Q: What is the starting design, and how does it sit on its target?

A: It is a helical minibinder of 67 residues against a type II toxin-antitoxin system RelE/ParE family toxin from Alphaproteobacteria.

Target: MKARARPKVIVAKFWKAAGSESEPVREWLLDQAAGDRKDIGGDIHRVETEWPNVGLPLVRALGGGLFEVRSNLVDRTARVIFAVDDGSLVLLHAFIKKAQATPKHDLDLARGRWDKWQKAKK

Starting binder: EESEEEIEEKISNFLSLLVLFPPEEAKEIFEEFVEDLLSLASGKERKAIRRIAKREFKKYEKEFEKQ

Predicted complex (target, then binder):
């Protein structure tokens, strides 16, 4: 039996704008009911554990390097949009899904935050 | 190989997510995470991981108690 090299442990990280202490996804999650935030947190943790070997129904690719975690709550569905950067799942935006497709507004917001993250790295 | 600062950031980020869970579940999840880190670590990194994990978890517990 040969030992296989394992990928580095990947860890979720809450996005925040440069110069800000606000972490919008963290704040959004803490506003959810305790059961709901635990369910969403559990789904994010599964993505951390299984990445990159994870896809539908838990994770959907959105294009442009963006992905969403899909959490089925009791009476609604939640989405957390993320991107991956060198061992981090950067959590960009969270919302309650009301339509089948990811709304343009939510996708644009997440893409904008991802762009800012990448520029701030330099 | 990761520096102590990189290890601390990774542990701190992981703990920030654990506020979403009840305290006893958060502790179990954190212990599994630390074991995963240790399984991939060099001998030198293992000592840093244990020390930083213990310190950072104590900080997490104190902040949780303030809620």
């Amino acid at each position: 039996m040969k030992a296989r090299a394992r990928p580095k442990v990947i860890v979720a990280k809450f996005w925040k704008a440069a110069g800000s202490e606000s972490e919008p996804v963290r704040e959004w999650l803490l506003d959810q009911a305790a059961g709901d935030r635990k369910d969403i947190g559990g789904d994010i943790h599964r993505v951390e554990t299984e990445w990159p070997n994870v896809g539908l129904p838990l994770v959907r690719a959105l294009g442009g390097g963006l992905f969403e975690v899909r959490s089925n709550l009791v009476d609604r569905t939640a989405r957390v949009i993320f991107a991956v950067d060198d061992g981090s799942l950067v959590l960009l935006h969270a919302f309650i899904k009301k339509a089948q497709a990811t709304p343009k507004h939510d996708l644009d917001l997440a893409r904008g935050r991802w762009d800012k993250w990448q520029k701030a790295k330099k | 190989e990761e520096s102590e600062e990189e290890i601390e950031e990774k542990i701190s980020n992981f703990l920030s997510l654990l506020v979403l869970f009840p305290p006893e579940e958060a502790k179990e999840i954190f212990e599994e995470f630390v074991e995963d880190l240790l399984s991939l670590a060099s001998g030198k990194e293992r000592k840093a991981i244990r020390r930083i994990a213990k310190r950072e978890f104590k900080k997490y517990e104190k902040e949780f108690e303030k809620q």

The binder's first two helices and their connecting loop lie across the target's strand residues Val9 to Phe14 and a helical face running from Arg37 to Glu48. All structures and binding changes here are computed, with no measurement to confirm them. Each step makes one or more swaps in the baseline, the best design so far.

Q: What comes of leucine in place of Val19, on the binder's first helix?

A: Val19 grazes the target's Arg26 and Leu30. The variant ranks lower, and its placement on the target is uncertain, so contacts cannot explain why.

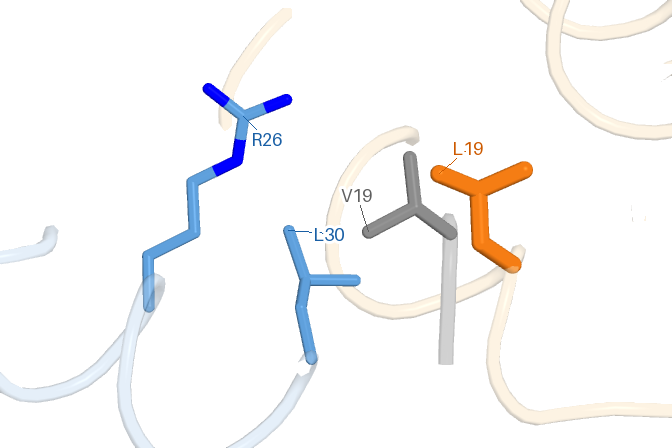
Leucine in place of Val19 near the target's Arg26 and Leu30, with the old side chain gray, the new one orange and target residues blue. These views use one predicted model apiece and draw its polar contacts as dashes; the text follows the consensus of the predictions, so the two can differ.

Q: And methionine in place of neighbouring Leu20?

A: Leu20 rests against the target's Leu29, Arg37 and Gly41. The swap is predicted to be very damaging. No reliable binding arrangement emerges; perhaps this spot needs leucine's branched shape.

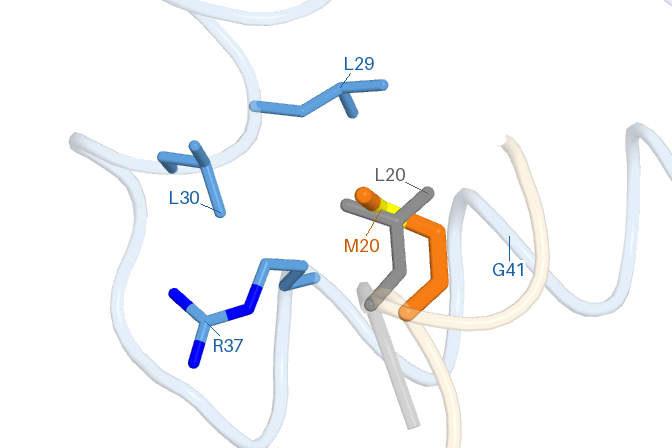
Methionine in place of Leu20, with the target's Leu29, Leu30, Arg37 and Gly41.

Q: How about leucine in place of Lys10, with tyrosine in place of Asp36?

A: Lys10 lies against the target's Val11, while Asp36, on the second helix, has no consistent partner. The modelled interface improves, making this the baseline. Leu10 meets the target's Val9 and Val11, and Tyr36 brushes its Lys8 and Val9. Nonpolar surface plausibly suits these valines better than charge, though neither swap can be credited alone.

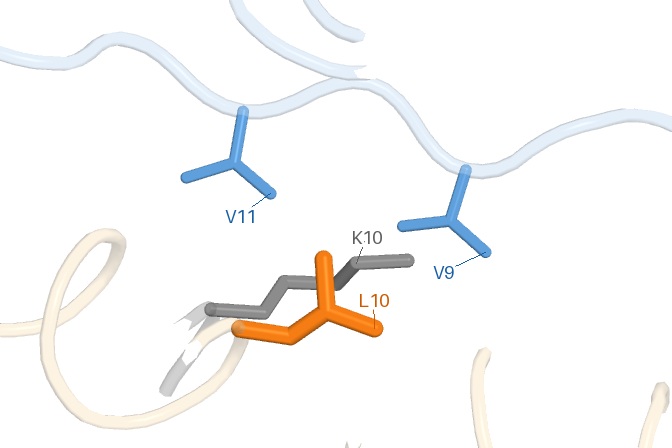
Leucine in place of Lys10 beside the target's Val9 and Val11.

Q: What does lysine in place of Phe14 do?

A: The binder's Phe14 sits against the target's Val11, His45 and Glu48. Lysine scores above it and is carried forward. It forms a salt bridge with Glu48 and a hydrogen bond to His45, although the binder's Ile29 loses its packing on that histidine. Pairing with the acid probably outweighs the lost aromatic contact.

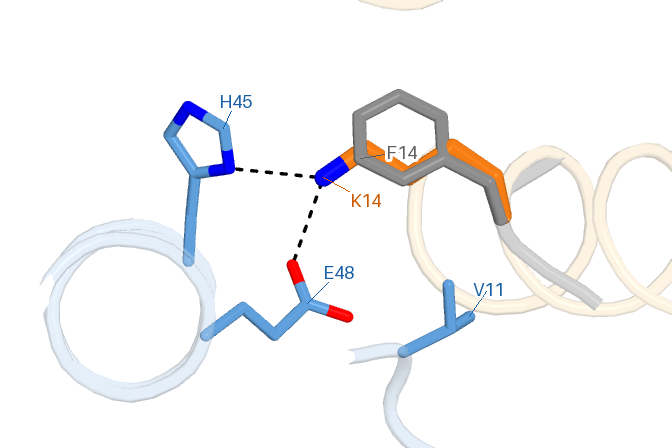
Lysine in place of Phe14, with the target's Val11, His45 and Glu48.

Q: Then glutamate in place of Lys14?

A: This replaces the partner of the target's His45 and Glu48, and it ranks far worse. The complex has no dependable model, but repulsion from Glu48 is a likely cause.

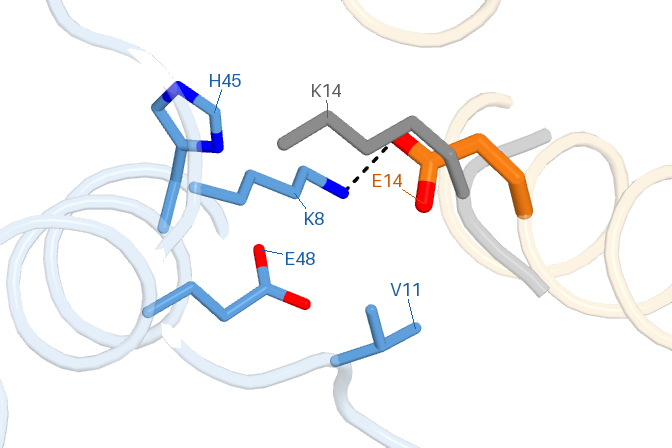
Glutamate in place of Lys14, with the target's Lys8, Val11, His45 and Glu48.

Q: What about valine in place of Leu17, plus aspartate in place of Val19?

A: Leu17, on the first helix, contacts the target's Ile44, and Val19 skims its Arg26 and Leu30. The modelled interface deteriorates sharply. Val17 meets the target's Ala12 and Phe14 instead, Asp19 forms a salt bridge with Arg26, and the binder's Ser16 leaves the target's Phe14. Valine may be too short to reach Ile44, but either swap could be responsible.

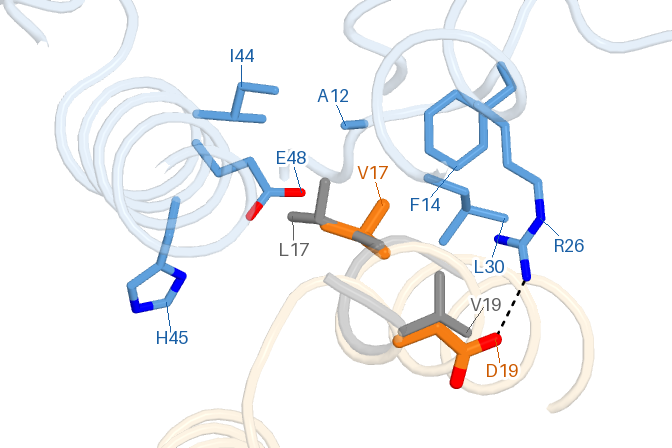
Valine in place of Leu17 and aspartate in place of Val19, near the target's Ala12, Phe14, Arg26 and Ile44.

Q: And tryptophan in place of Leu17, with leucine in place of Phe21?

A: Leu17 touches the target's Ile44, and Phe21, in the loop, covers its Gly41 and Gly42. The pair scores below the baseline. Trp17 spreads over the target's Ala12, Phe14, Gly41, Ile44 and His45 and hydrogen-bonds to Glu48, while Leu21 meets Arg37 and Gly41. However, the binder's Ser16 loses its contact, and its Leu20 trades the target's Arg37 and Gly41 for Phe14 and Arg26. The big ring may displace its neighbours, or the glycines may need phenylalanine's flat face.

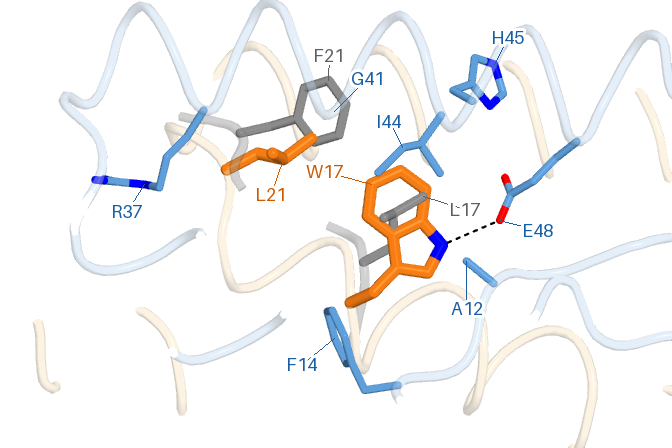
Tryptophan in place of Leu17 and leucine in place of Phe21, near the target's Phe14, Arg37, Gly41, Ile44 and Glu48.

Q: How does methionine in place of Asn13 fare, with tyrosine in place of Leu17?

A: Asn13 leans on the target's Lys13, and Leu17 on its Ile44. This design ranks much lower. Met13 keeps the lysine contact, and Tyr17 reaches the target's Ala12, Gly41 and Ile44, hydrogen-bonding to the backbone of Gly41 and to His45. The binder's Ser16 and Leu20 again lose contacts, suggesting crowding, though methionine's share is unknown.

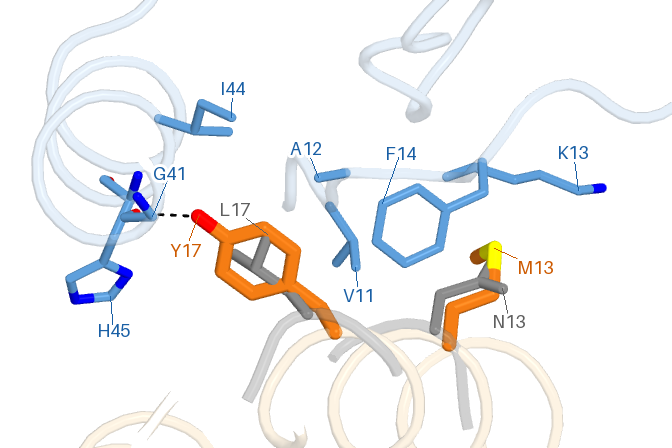
Tyrosine in place of Leu17 and methionine in place of Asn13, near the target's Ala12, Lys13, Gly41, Ile44 and His45.

Q: On the second helix, what of histidine in place of Glu25 and methionine in place of Leu40?

A: Glu25 forms a salt bridge with the target's Lys38, and Leu40 rests on its Pro7. Together the swaps are predicted to be damaging. His25 only grazes Lys38, Met40 only grazes the target's Val9, and the binder's Leu20 parts from Arg37. Losing the charge pair, the packing or both could account for it.

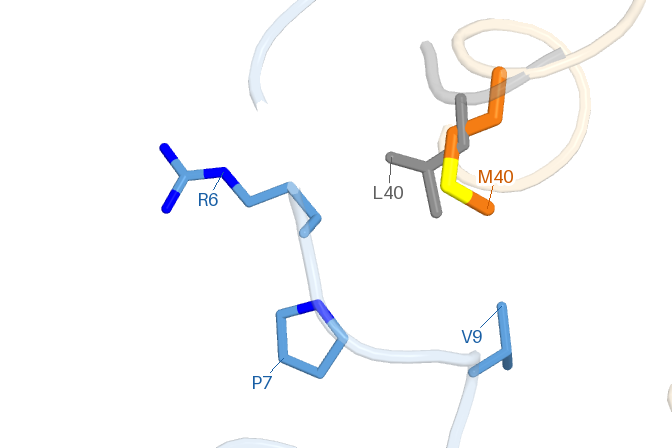
Methionine in place of Leu40, with the target's Arg6, Pro7 and Val9.

Q: And isoleucine in place of Val19, alongside arginine in place of Leu20?

A: Val19 lightly touches the target's Arg26 and Leu30, while Leu20 nestles against its Leu29, Arg37 and Gly41. The result scores far below the baseline, with no trustworthy placement. Arginine would bring positive charge close to the target's arginines, a possible but unproven cause.

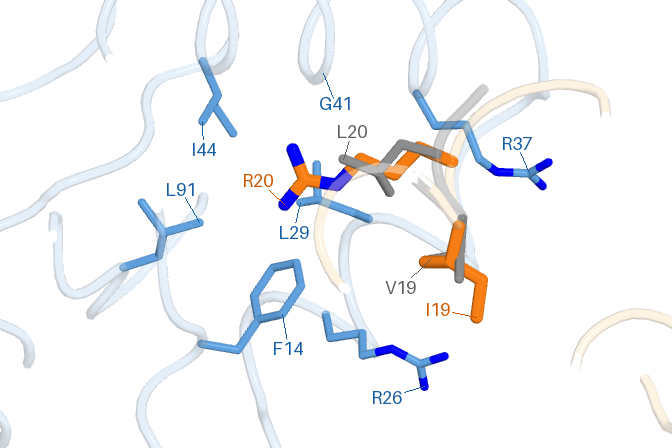
Arginine in place of Leu20 and isoleucine in place of Val19, overlaid on the baseline's position near the target's Arg26, Leu29, Arg37 and Gly41.

Q: What about aspartate in place of Glu1 and alanine in place of Glu65?

A: Both lie near the binder's ends, without lasting target contacts. The swaps are predicted to be tolerated, ranking about level, and the baseline stays. The new residues find no partners either, which probably explains it.

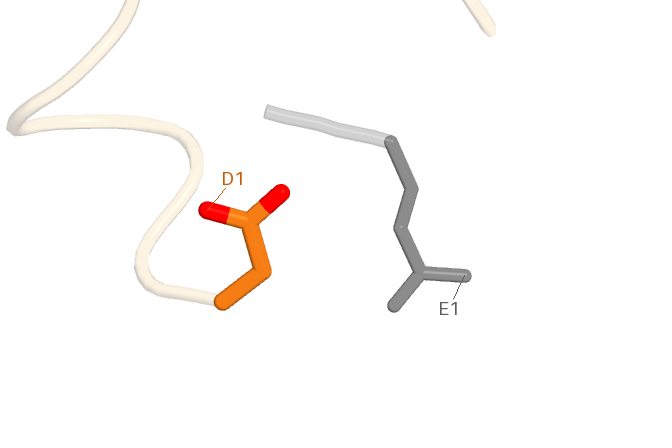
Aspartate in place of Glu1, with the old binder overlaid on the new model and no target residue close enough to draw.

Q: And phenylalanine in place of Leu17, with leucine in place of Glu45?

A: Leu17 contacts the target's Ile44, and Glu45, on the third helix, forms a salt bridge with its Arg6. The modelled interface deteriorates. Phe17 meets the target's Ala12, Gly41, Ile44 and His45, but Leu45 has no partner, and the binder's Asn13, Ser16 and Leu20 each lose a contact. Crowding and the missing salt bridge may both contribute.

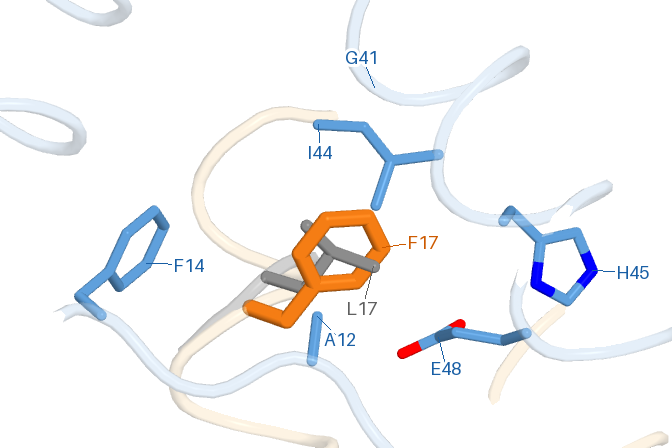
Phenylalanine in place of Leu17, with the target's Ala12, Phe14, Gly41, Ile44, His45 and Glu48.

Q: What does isoleucine in place of both Leu37 and Leu40 do?

A: These leucines touch the target's Val9 and Pro7, respectively. The ranking hardly moves, so the baseline stands. Both contacts persist, suggesting that either branched shape serves here.

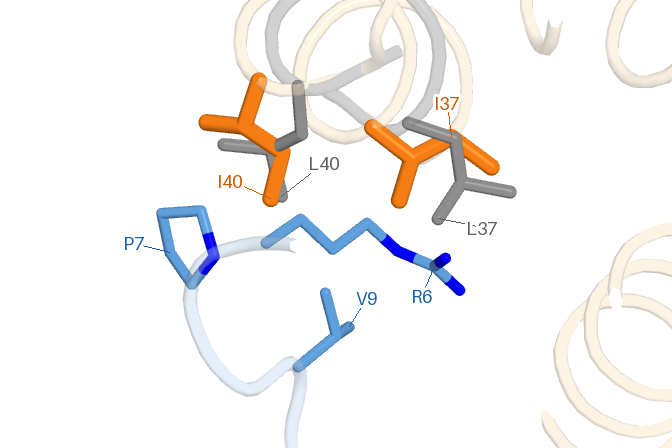
Isoleucine in place of Leu37 and Leu40, with the target's Arg6, Pro7 and Val9.

Q: And aspartate in place of Glu9?

A: Glu9 forms a salt bridge with the target's Lys13. The variant scores about the same and is not carried forward. The shorter acid loses the bridge, which therefore seems to contribute little.

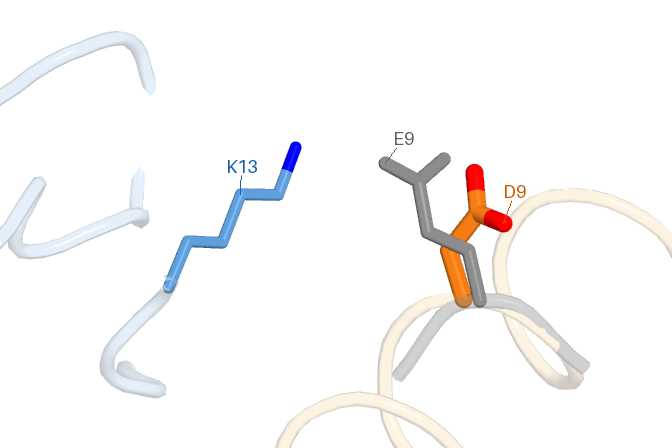
Aspartate in place of Glu9 near the target's Lys13.

Q: How about methionine in place of Leu10, with valine in place of Lys14?

A: Leu10 lies on the target's Val9, and Lys14 engages its His45 and Glu48. This combination ranks far worse. Met10 keeps Val9, Val14 touches only the target's Val11, and the binder's Ile29 regains His45. Losing lysine's polar bonds is the likelier cause, given the earlier swaps there, though methionine may contribute.

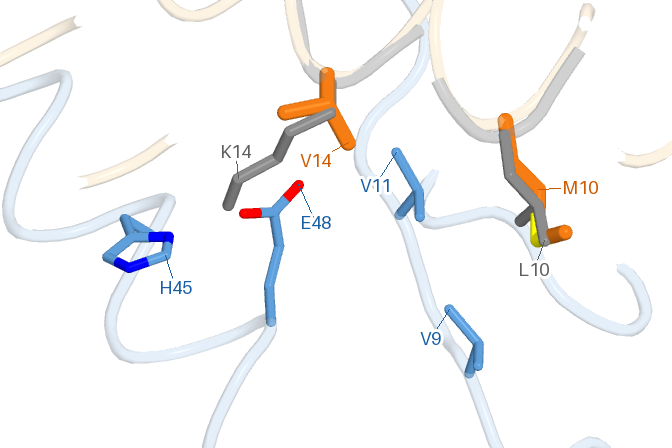
Valine in place of Lys14 and methionine in place of Leu10, with the target's Val9, Val11, His45 and Glu48.

Q: And methionine in place of both Glu2 and Ile29?

A: Glu2 just brushes the target's Arg6, and Ile29 its His45. The pair is predicted to be advantageous and becomes the baseline. Met2 remains peripheral, while Met29 settles against His45. The binder's Phe21 gains contact with the target's Lys38, its Glu25 keeps the salt bridge there but loses packing, and its Lys14 loses the hydrogen bond to His45. Methionine's longer reach at position 29 may help, but the swaps are not separated.

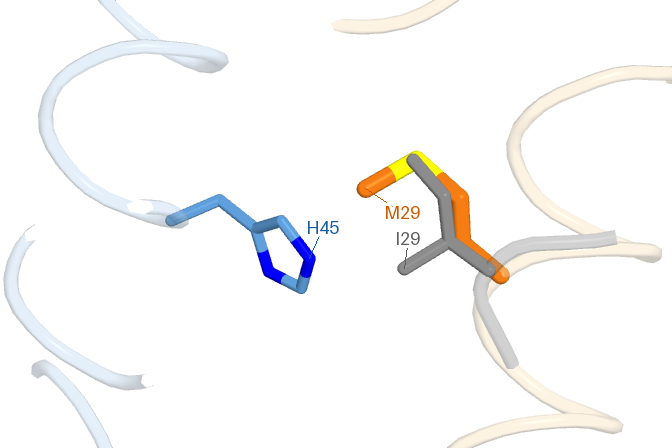
Methionine in place of Ile29 beside the target's His45.

Q: Which design is best overall?

A: That last one, carrying Met2, Leu10, Lys14, Met29 and Tyr36. It ranks far better than the start, with a confidently predicted interface.

Final binder: EMSEEEIEELISNKLSLLVLFPPEEAKEMFEEFVEYLLSLASGKERKAIRRIAKREFKKYEKEFEKQ

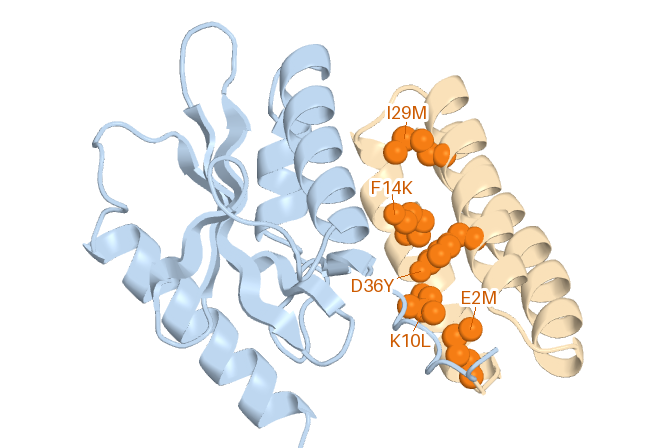
The final complex, with the target pale blue, the binder pale orange and side chains that differ from the start as orange spheres.

Q: What does this target want from a binder?

A: The predictions favor lysine at binder position 14, facing the target's Glu48, and leucines at 17 and 20, against its Ile44 and its Leu29, Arg37 and Gly41. In the best model, the binder's Leu10, Phe33, Tyr36 and Leu37 give the target's strand valines nonpolar cover, Phe21 covers its glycines and Met29 meets its His45. The binder's Glu25 and Glu45 pair with the target's Lys38 and Arg6, though neither is tested alone. Positions 37 and 40 accept isoleucine, and the salt bridge from Glu9 appears dispensable.

The predictions argue against an acid at 14, methionine at 20 and leucine at 19. Designs with valine at 14, arginine at 20, or valine or a ring at 17 also rank lower, always alongside another swap. Extra contacts appear to be a poor bargain when they dislodge neighbouring residues.